Q: The target is bacterial methionine synthase, with this sequence: MVKDGLTIVDEYLIPALDVVGRKYERGEIFLPQLIQSAETVKSAFIVIKENMNLEEEKQVSKGKIILATVKGDIHDIGKNIVKIILENYGFDIIDLGKDVPIANIVETAKKENIKLVGLSALMTTTVKSMEDTIKSLRENKVKCKIFVGGAVLNQEYADMIKADYYAKDAQEAVKIAQNLFKDINE

The starting design is a 67-residue minibinder: MSESEEERRERRELRRRLRMVLRIFELIADDHEEYLDSLGGGSPEIERQYEFIRELREKIREARAAQ

This is the structural model for those sequences.
């Protein structure tokens, strides 16, 4: 029962939240559905509480990740959803925000010795900024892996701009981070 | 009444994920309100959207109180 609840959240609800975030940015969201979903979460808490006394477990940081929406792009709700999800899985997030200058990403990655950078772009016109950011990180010899996401991207285009990974949703971003930091920490 | 340590751990993780879901709903509400504010107000549809945001926030608050 609890194991099934975790599966539903991880495999269905989280990916659905990515879809909702993208639809919302396009003006396609139906807020009443979120209201109903909040009622469902309330019911789940009541059931969980009735069966046990729960204490929150402290999590040790699994690693530090930069997230940024690239220069020229102000669409950052998808990045902010990914941030919340990655934090829930135990990662520390340096969120640089939106419309982020390339130099800020490079400087922060060097200063904080960052091993993973996540970039988002939601317009075809700003995918060029994403490519330029990747090139600049490489040219400045920053030893990080780079994943990219956003509604206008796919695996083929991510490969063309030489990203290390494409994350189609937040769960893919979690898997990328978990695998990368598992290898580093071993 | 005995519950395994694994079952307790799974329940803690489920609670944590449900809290995360509410944070995301709150993020969407806040972002949508900011967008509506940028439109300058005034239409019945915009006012309806503000009403939905208020109701969503109330349901989030109720869910948080139930945890």
């Amino acid at each position: 029962m609890v194991k099934d609840g975790l599966t539903i959240v991880d495999e269905y609800l989280i990916p659905a939240l990515d879809v909702v975030g993208r639809k919302y940015e396009r003006g396609e969201i139906f807020l009443p559905q979120l209201i109903q979903s909040a009622e469902t979460v309330k019911s789940a808490f009541i059931v969980i509480k009735e069966n046990m006394n729960l204490e929150e477990e402290k999590q040790v940081s699994k690693g530090k990740i930069i997230l940024a929406t690239v220069k020229g792009d102000i669409h950052d709700i998808g990045k902010n959803i990914v941030k919340i999800i990655l934090e829930n899985y135990g990662f520390d997030i340096i969120d640089l925000g939106k419309d982020v200058p390339i130099a800020n990403i490079v400087e922060t990655a060097k200063k904080e010795n960052i091993k993973l950078v996540g970039l988002s772009a939601l317009m075809t016109t700003t995918v060029k900024s994403m490519e330029d950011t990747i090139k600049s990180l490489r040219e400045n010899k920053v030893k990080c892996k780079i994943f990219v996401g956003g509604a206008v991207l796919n695996q083929e285009y991510a490969d063309m701009i030489k990203a290390d990974y494409y994350a189609k949703d937040a769960q893919e971003a979690v898997k990328i981070a978990q695998n990368l930091f598992k290898d580093i920490n071993e | 009444m005995s519950e395994s340590e694994e079952e307790r751990r799974e329940r803690r993780e489920l609670r944590r994920r449900l809290r995360m879901v509410l944070r995301i709903f709150e993020l969407i509400a806040d972002d949508h309100e900011e967008y509506l504010d940028s439109l300058g107000g005034g239409s019945p549809e915009i006012e309806r959207q503000y009403e939905f945001i208020r109701e969503l926030r109330e349901k989030i608050r109720e869910a948080r109180a139930a945890q």

A: All structures and outcomes here are computed predictions, with nothing measured in a lab.

Q: What do Glu10Arg and Leu22Tyr do together in the binder's first helix?

A: They are predicted to be very damaging, so the starting design remains the running best. Glu10 originally lies against target Lys3 and Leu6, and Leu22 against target Val41. The mutant cannot be placed reliably on the target, leaving no new contacts to show which mutation is responsible.

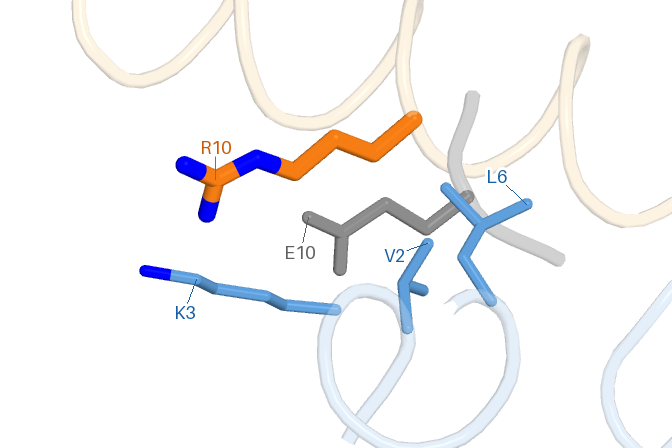
Glu10Arg is shown with the old side chain gray, the new one orange, and target Val2, Lys3 and Leu6 blue. The close-ups each come from a single predicted structure, whose polar contacts are dashed; the text follows the consensus of the predictions, so the two can differ.

Q: What about Phe52Leu, in the second helix?

A: Computed binding goes up, and this design becomes the running best. Leucine touches target Leu31 and Pro32, just as phenylalanine does. The smaller hydrophobic side chain may fit more comfortably, though unchanged partners cannot establish that. Elsewhere, binder Arg16 and Arg17 gain hydrogen bonds with target Asn88.

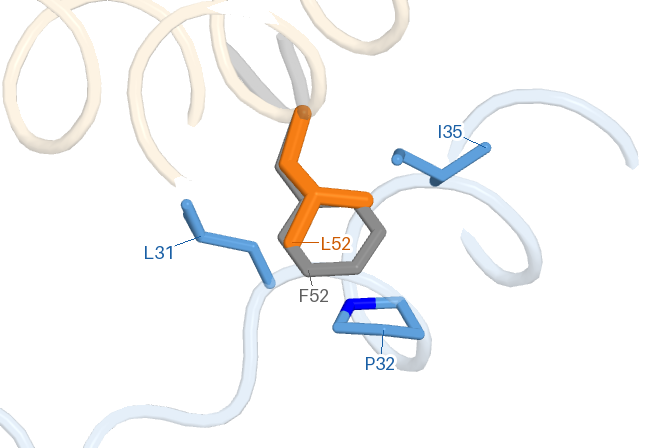
Phe52Leu is shown with target Leu31, Pro32 and Ile35.

Q: And His32Met with Ile53Phe, one in each helix?

A: The modelled interaction gets much weaker. Methionine reaches target Ile29, Leu31 and Leu34 and still touches Tyr24, but His32's backbone hydrogen bond with that tyrosine disappears. Binder position 53 only grazes target Leu31 either way. The lost bond may matter, but the mutations' effects cannot be separated.

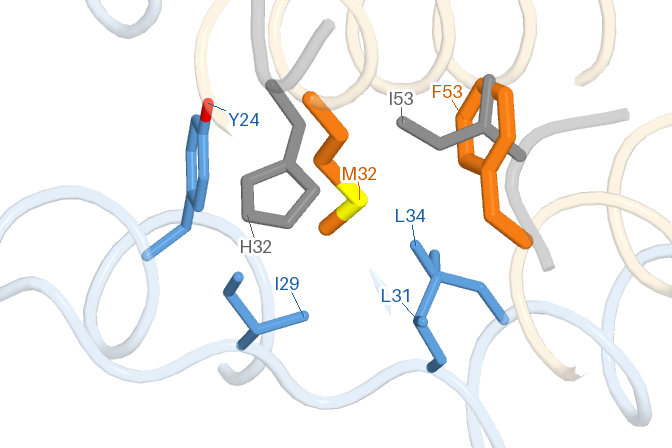
His32Met and Ile53Phe appear with target Tyr24, Ile29, Leu31 and Leu34.

Q: How does Ile28Met fare in the first helix?

A: It is computed to be unfavorable. Isoleucine rests against target Tyr24 and Leu34, while methionine keeps Leu34 but trades Tyr24 for Val20. This suggests that contact with the tyrosine ring is worth keeping.

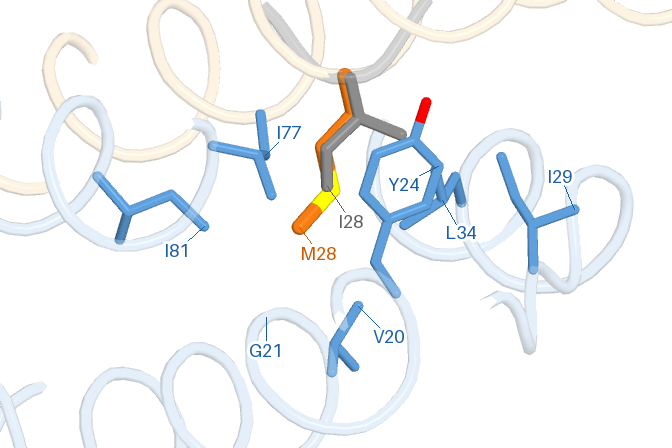
Ile28Met is shown among target Val20, Gly21, Tyr24, Ile29, Leu34, Ile77 and Ile81.

Q: What happens with Arg16Glu and Gln49Met?

A: Computed binding goes down. In the first helix, Glu16 keeps the backbone hydrogen bond with target Asn88, but loses arginine's packing there and brings a negative charge near target Glu56. In the second, position 49 goes from brushing target Leu31 to contacting Gly27 and Glu28. Charge repulsion is a plausible cause, although Met49 could contribute.

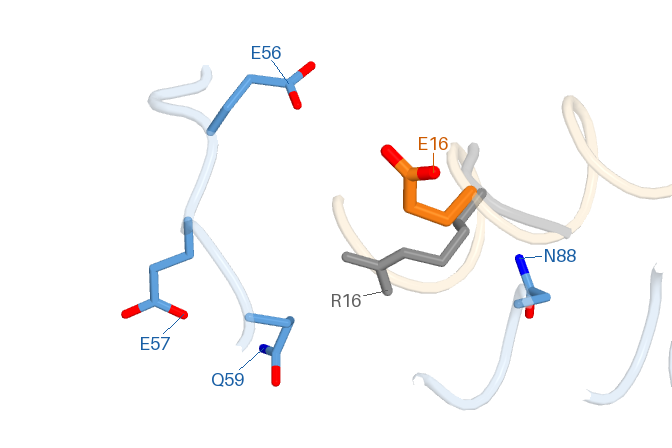
Arg16Glu appears with target Glu56, Glu57, Gln59 and Asn88.

Q: What does Leu56Gln do in the second helix?

A: The prediction is that it is very harmful. Leucine sits against target Leu34 and Ile35, and glutamine keeps both while adding hydrogen bonds to their backbone. Those bonds apparently fail to repay the cost of burying a polar amide against hydrophobic side chains.

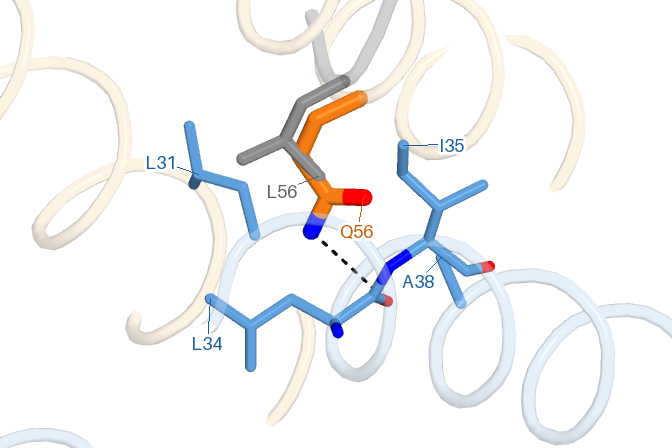
Leu56Gln is shown with target Leu31, Leu34, Ile35 and Ala38.

Q: And Lys59Phe, a turn further along?

A: Computed binding drops sharply. Lysine's salt bridge with target Glu39 is lost, the ring settles against target Val41, Lys42 and Phe45, and the binder shifts position. The new hydrophobic contact seems a poor substitute for the charge pair.

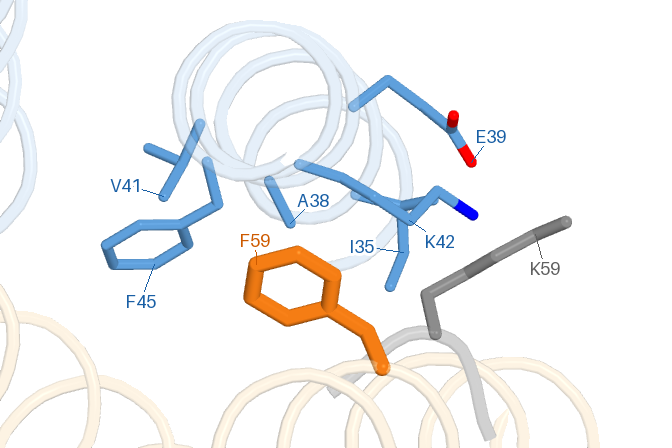
Lys59Phe appears with target Ile35, Ala38, Glu39, Val41, Lys42 and Phe45.

Q: How about Arg15Lys and Asp31Glu in the first helix?

A: The modelled interaction gets weaker, although both charges are preserved. Lys15 keeps target Phe45 and Leu54 but loses Ile48. Glu31 stays near target Ile77 and the like-charged Asp76, but gives up aspartate's hydrogen bond and packing with target Tyr24. Side-chain shape and length probably matter at one or both positions.

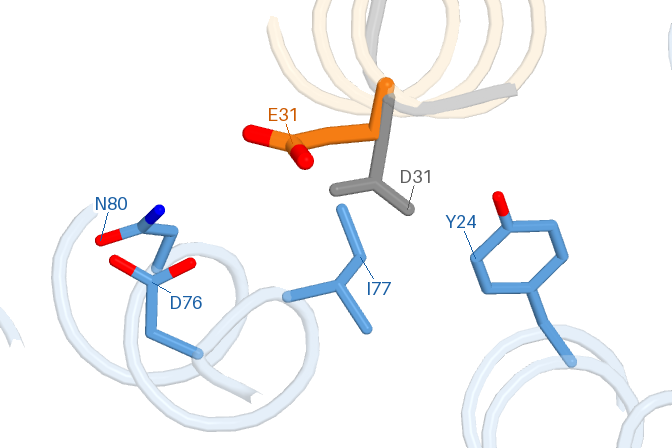
Asp31Glu is shown with target Tyr24, Asp76, Ile77 and Asn80.

Q: What comes of Leu18Met with Leu22Ile, midway along that helix?

A: The pair is computed to be strongly unfavorable. Met18 retains target Val41, Ala44 and Phe45 and adds Val9, while Ile22 still touches Val41. These contacts do not explain the decline.

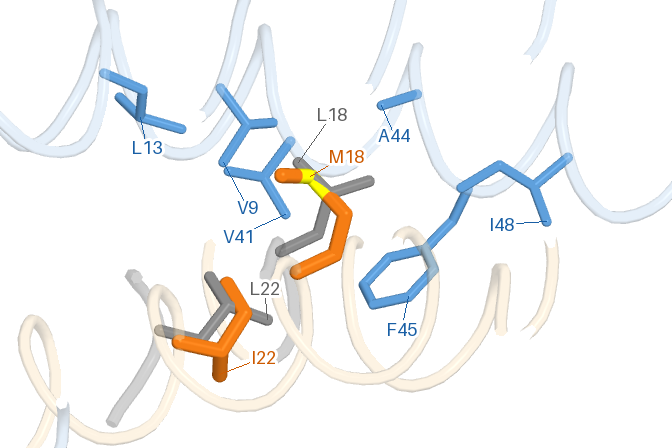
Leu18Met and Leu22Ile appear with target Val9, Leu13, Val41, Ala44, Phe45 and Ile48.

Q: And Ile28Val with Leu56Ala?

A: This design has a far weaker modelled interaction. Val28 loses target Tyr24 and only skims Leu34 and Ile77, while Ala56 keeps target Leu34 but loses Ile35. Both shorter side chains probably leave hydrophobic surface poorly covered, though their shares of the loss are unknown.

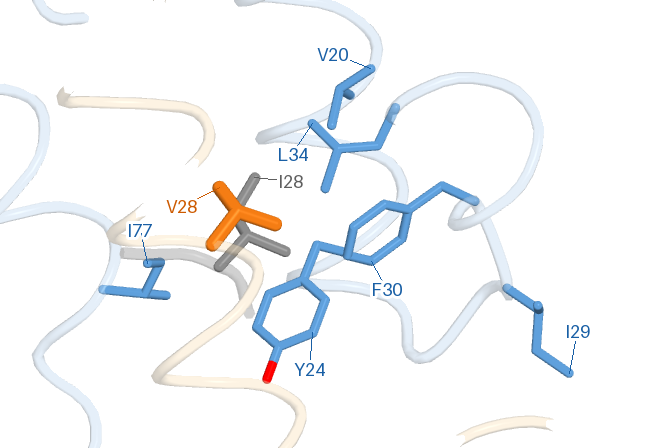
Ile28Val is shown among target Val20, Tyr24, Ile29, Phe30, Leu34 and Ile77.

Q: What about Arg11Leu with Ile28Phe?

A: Together they are predicted to be advantageous, and both join Leu52 in the running best. Arg11 touches target Met52, whereas leucine also reaches Val2 and Leu54, a nonpolar patch that suits it. Phe28 keeps target Tyr24 and Leu34 and adds Val20, Ile77 and Ile81, so unlike methionine it extends its reach without leaving the tyrosine. Either mutation, or both, could supply the gain.

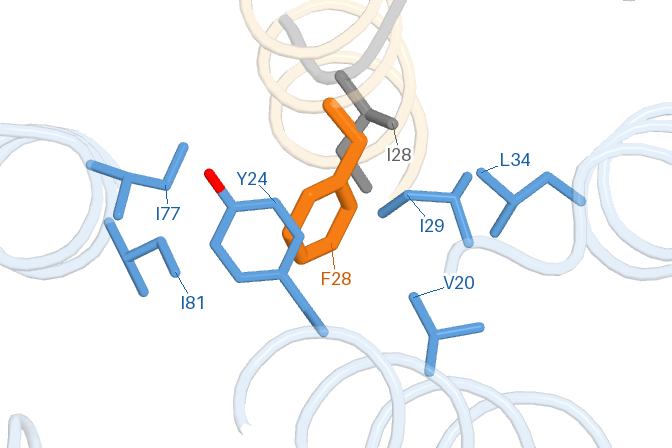
Ile28Phe is shown among target Val20, Tyr24, Ile29, Leu34, Ile77 and Ile81.

Q: How does Leu27Ala fare in the first helix?

A: It is predicted to be tolerated, with essentially no change, and the running best keeps Leu27. Leucine contacts target Ile77, Asn80, Ile81 and Ile84, while alanine merely brushes Ile77 and Ile84. Binder Ile24 picks up target Ile81, which may compensate. A well-connected residue is not necessarily an essential one.

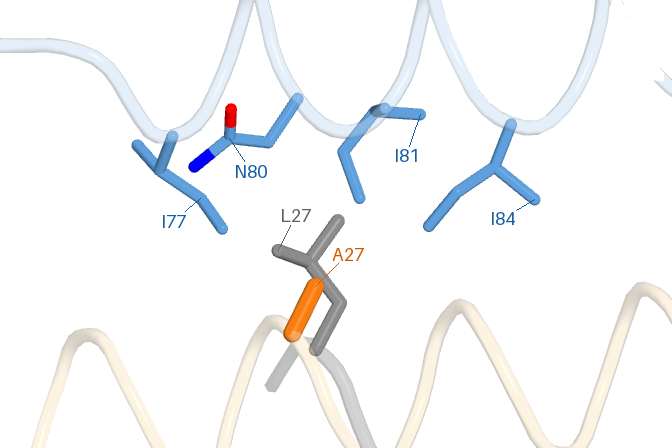
Leu27Ala appears with target Ile77, Asn80, Ile81 and Ile84.

Q: What do Leu11Arg and Leu18Arg do?

A: They are predicted to be severely damaging, and no reliable bound arrangement emerges. In the running best, Leu11 meets target Val2, Met52 and Leu54, and Leu18 meets target Val9, Val41 and Phe45. Earlier designs dock with Arg11, so the likelier cause is a charge in the hydrophobic site around position 18, though that mutation is not tested alone.

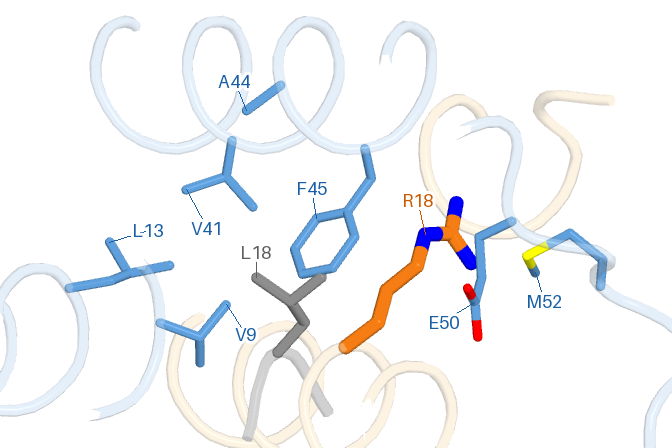
Leu18Arg is shown with target Val9, Leu13, Val41, Ala44, Phe45, Glu50 and Met52.

Q: And Lys59Glu?

A: Computed binding falls. Lysine touches target Ile35 and forms a salt bridge with Glu39, whereas glutamate loses both interactions and sets its negative charge beside Glu39. Together with the phenylalanine result, this points to a preference for positive charge here.

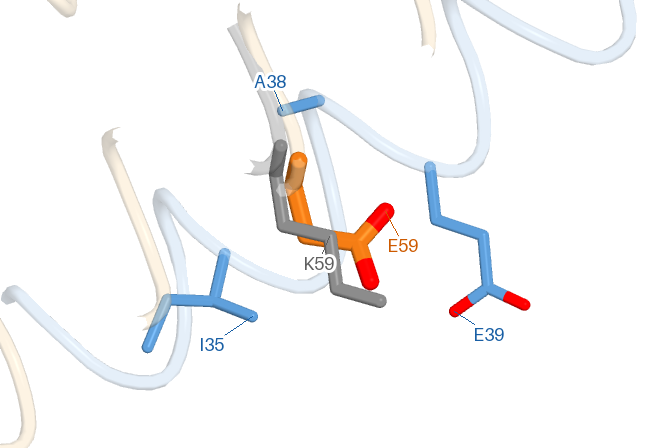
Lys59Glu appears with target Ile35, Ala38 and Glu39.

Q: What happens with Arg9Glu and Phe25Ile in the first helix?

A: The modelled interaction gets stronger, and both mutations enter the running best. Position 9 has no lasting target contact with either residue, and Ile25 meets the same target Leu34, Ser37 and Ala38 as phenylalanine. Elsewhere, binder Arg15 gains a salt bridge with target Glu57, and binder Leu18 and Val21 gain target Ala44 and Val41, respectively. The helix may sit better, but neither mutation can be credited alone.

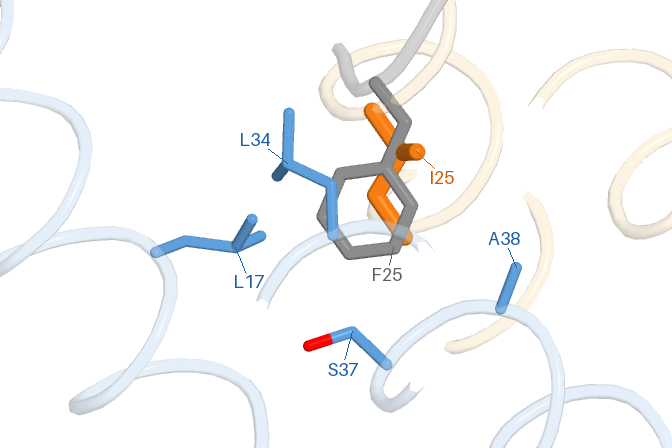
Phe25Ile is shown with target Leu17, Leu34, Ser37 and Ala38.

Q: How about Arg19Asn with Leu27Glu, in the same helix?

A: That combination is computed to be highly unfavorable. Arg19 lies against target Phe45 and forms a salt bridge with Glu56, while asparagine scarcely reaches either. Glu27 gains a hydrogen bond to target Asn80, but loses Ile81 and puts a charge beside Ile77 and Ile84. Since alanine is tolerated at 27, the broken salt bridge or the added charge is a likelier cause than lost leucine packing.

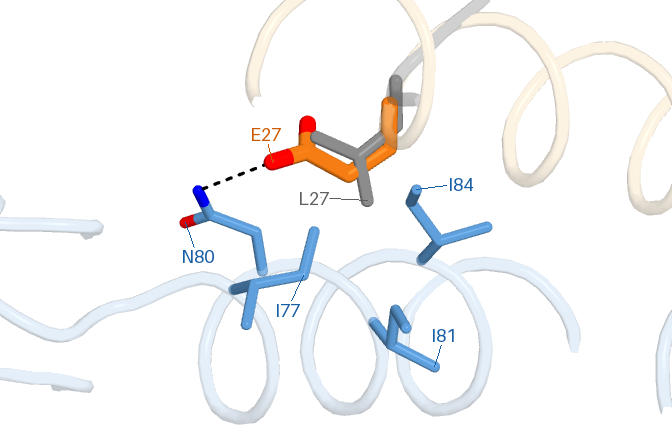
Leu27Glu appears with target Ile77, Asn80, Ile81 and Ile84.

Q: What does Leu22Pro do?

A: Computed binding goes down steeply. Proline still touches target Val41, but it lacks the backbone hydrogen a helix needs for its bonding and may distort the first helix. Consistent with that, binder Arg8, Arg15 and Leu18 lose interactions with target Asn53, Glu57 and Ala44, respectively.

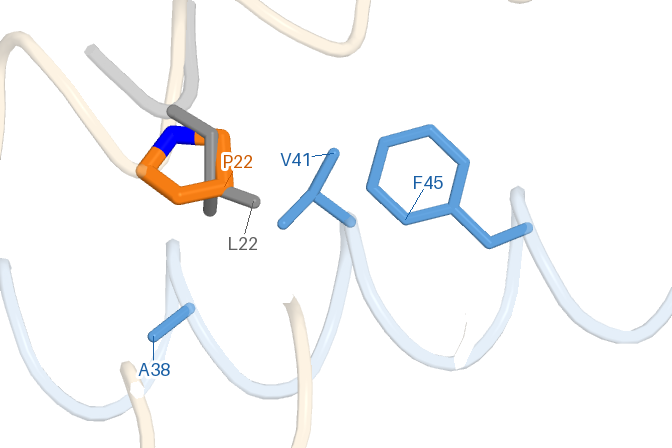
Leu22Pro is shown with target Ala38, Val41 and Phe45.

Q: Which design is best overall?

A: It carries Arg9Glu, Arg11Leu, Phe25Ile, Ile28Phe and Phe52Leu. Its modelled interaction is much stronger than the starting design's, and its interface is predicted with confidence.

Its sequence is: MSESEEEREELRELRRRLRMVLRIIELFADDHEEYLDSLGGGSPEIERQYELIRELREKIREARAAQ

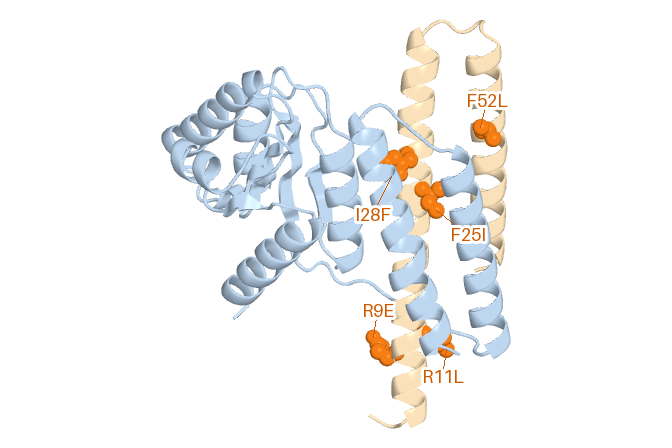
The whole final complex has the target in pale blue, the binder in pale orange, and side chains that differ from the start as orange spheres.

Q: What does this target want from a binder?

A: The predictions favor a long hydrophobic face on the first helix. Binder Leu11 meets target Val2, Met52 and Leu54, binder Leu18 and Leu22 cover the area around target Val41, and binder Ile25 and Phe28 meet target Leu34, with Phe28 also reaching Tyr24. The support for Leu11, Ile25 and Phe28 comes from paired mutations. On the second helix, single mutations favor leucine at 52 against target Leu31, and at 56 against target Leu34 and Ile35.

Around that face, the predictions favor positive residues opposite target acids, most clearly binder Lys59 with target Glu39 and possibly binder Arg19 with target Glu56. The hydrogen bonds from binder Asp31 and His32 to target Tyr24 also look worth keeping, while position 27 can shrink to alanine.

They disfavor proline at 22, a polar side chain at 56, methionine at 28 and loss of the positive charge at 59. With less certainty, they also argue against charges at 18 or 27 and against shortening 28 and 56 together. Extra contacts alone do not ensure stronger predicted binding: the side chain's chemistry has to suit the surface it meets.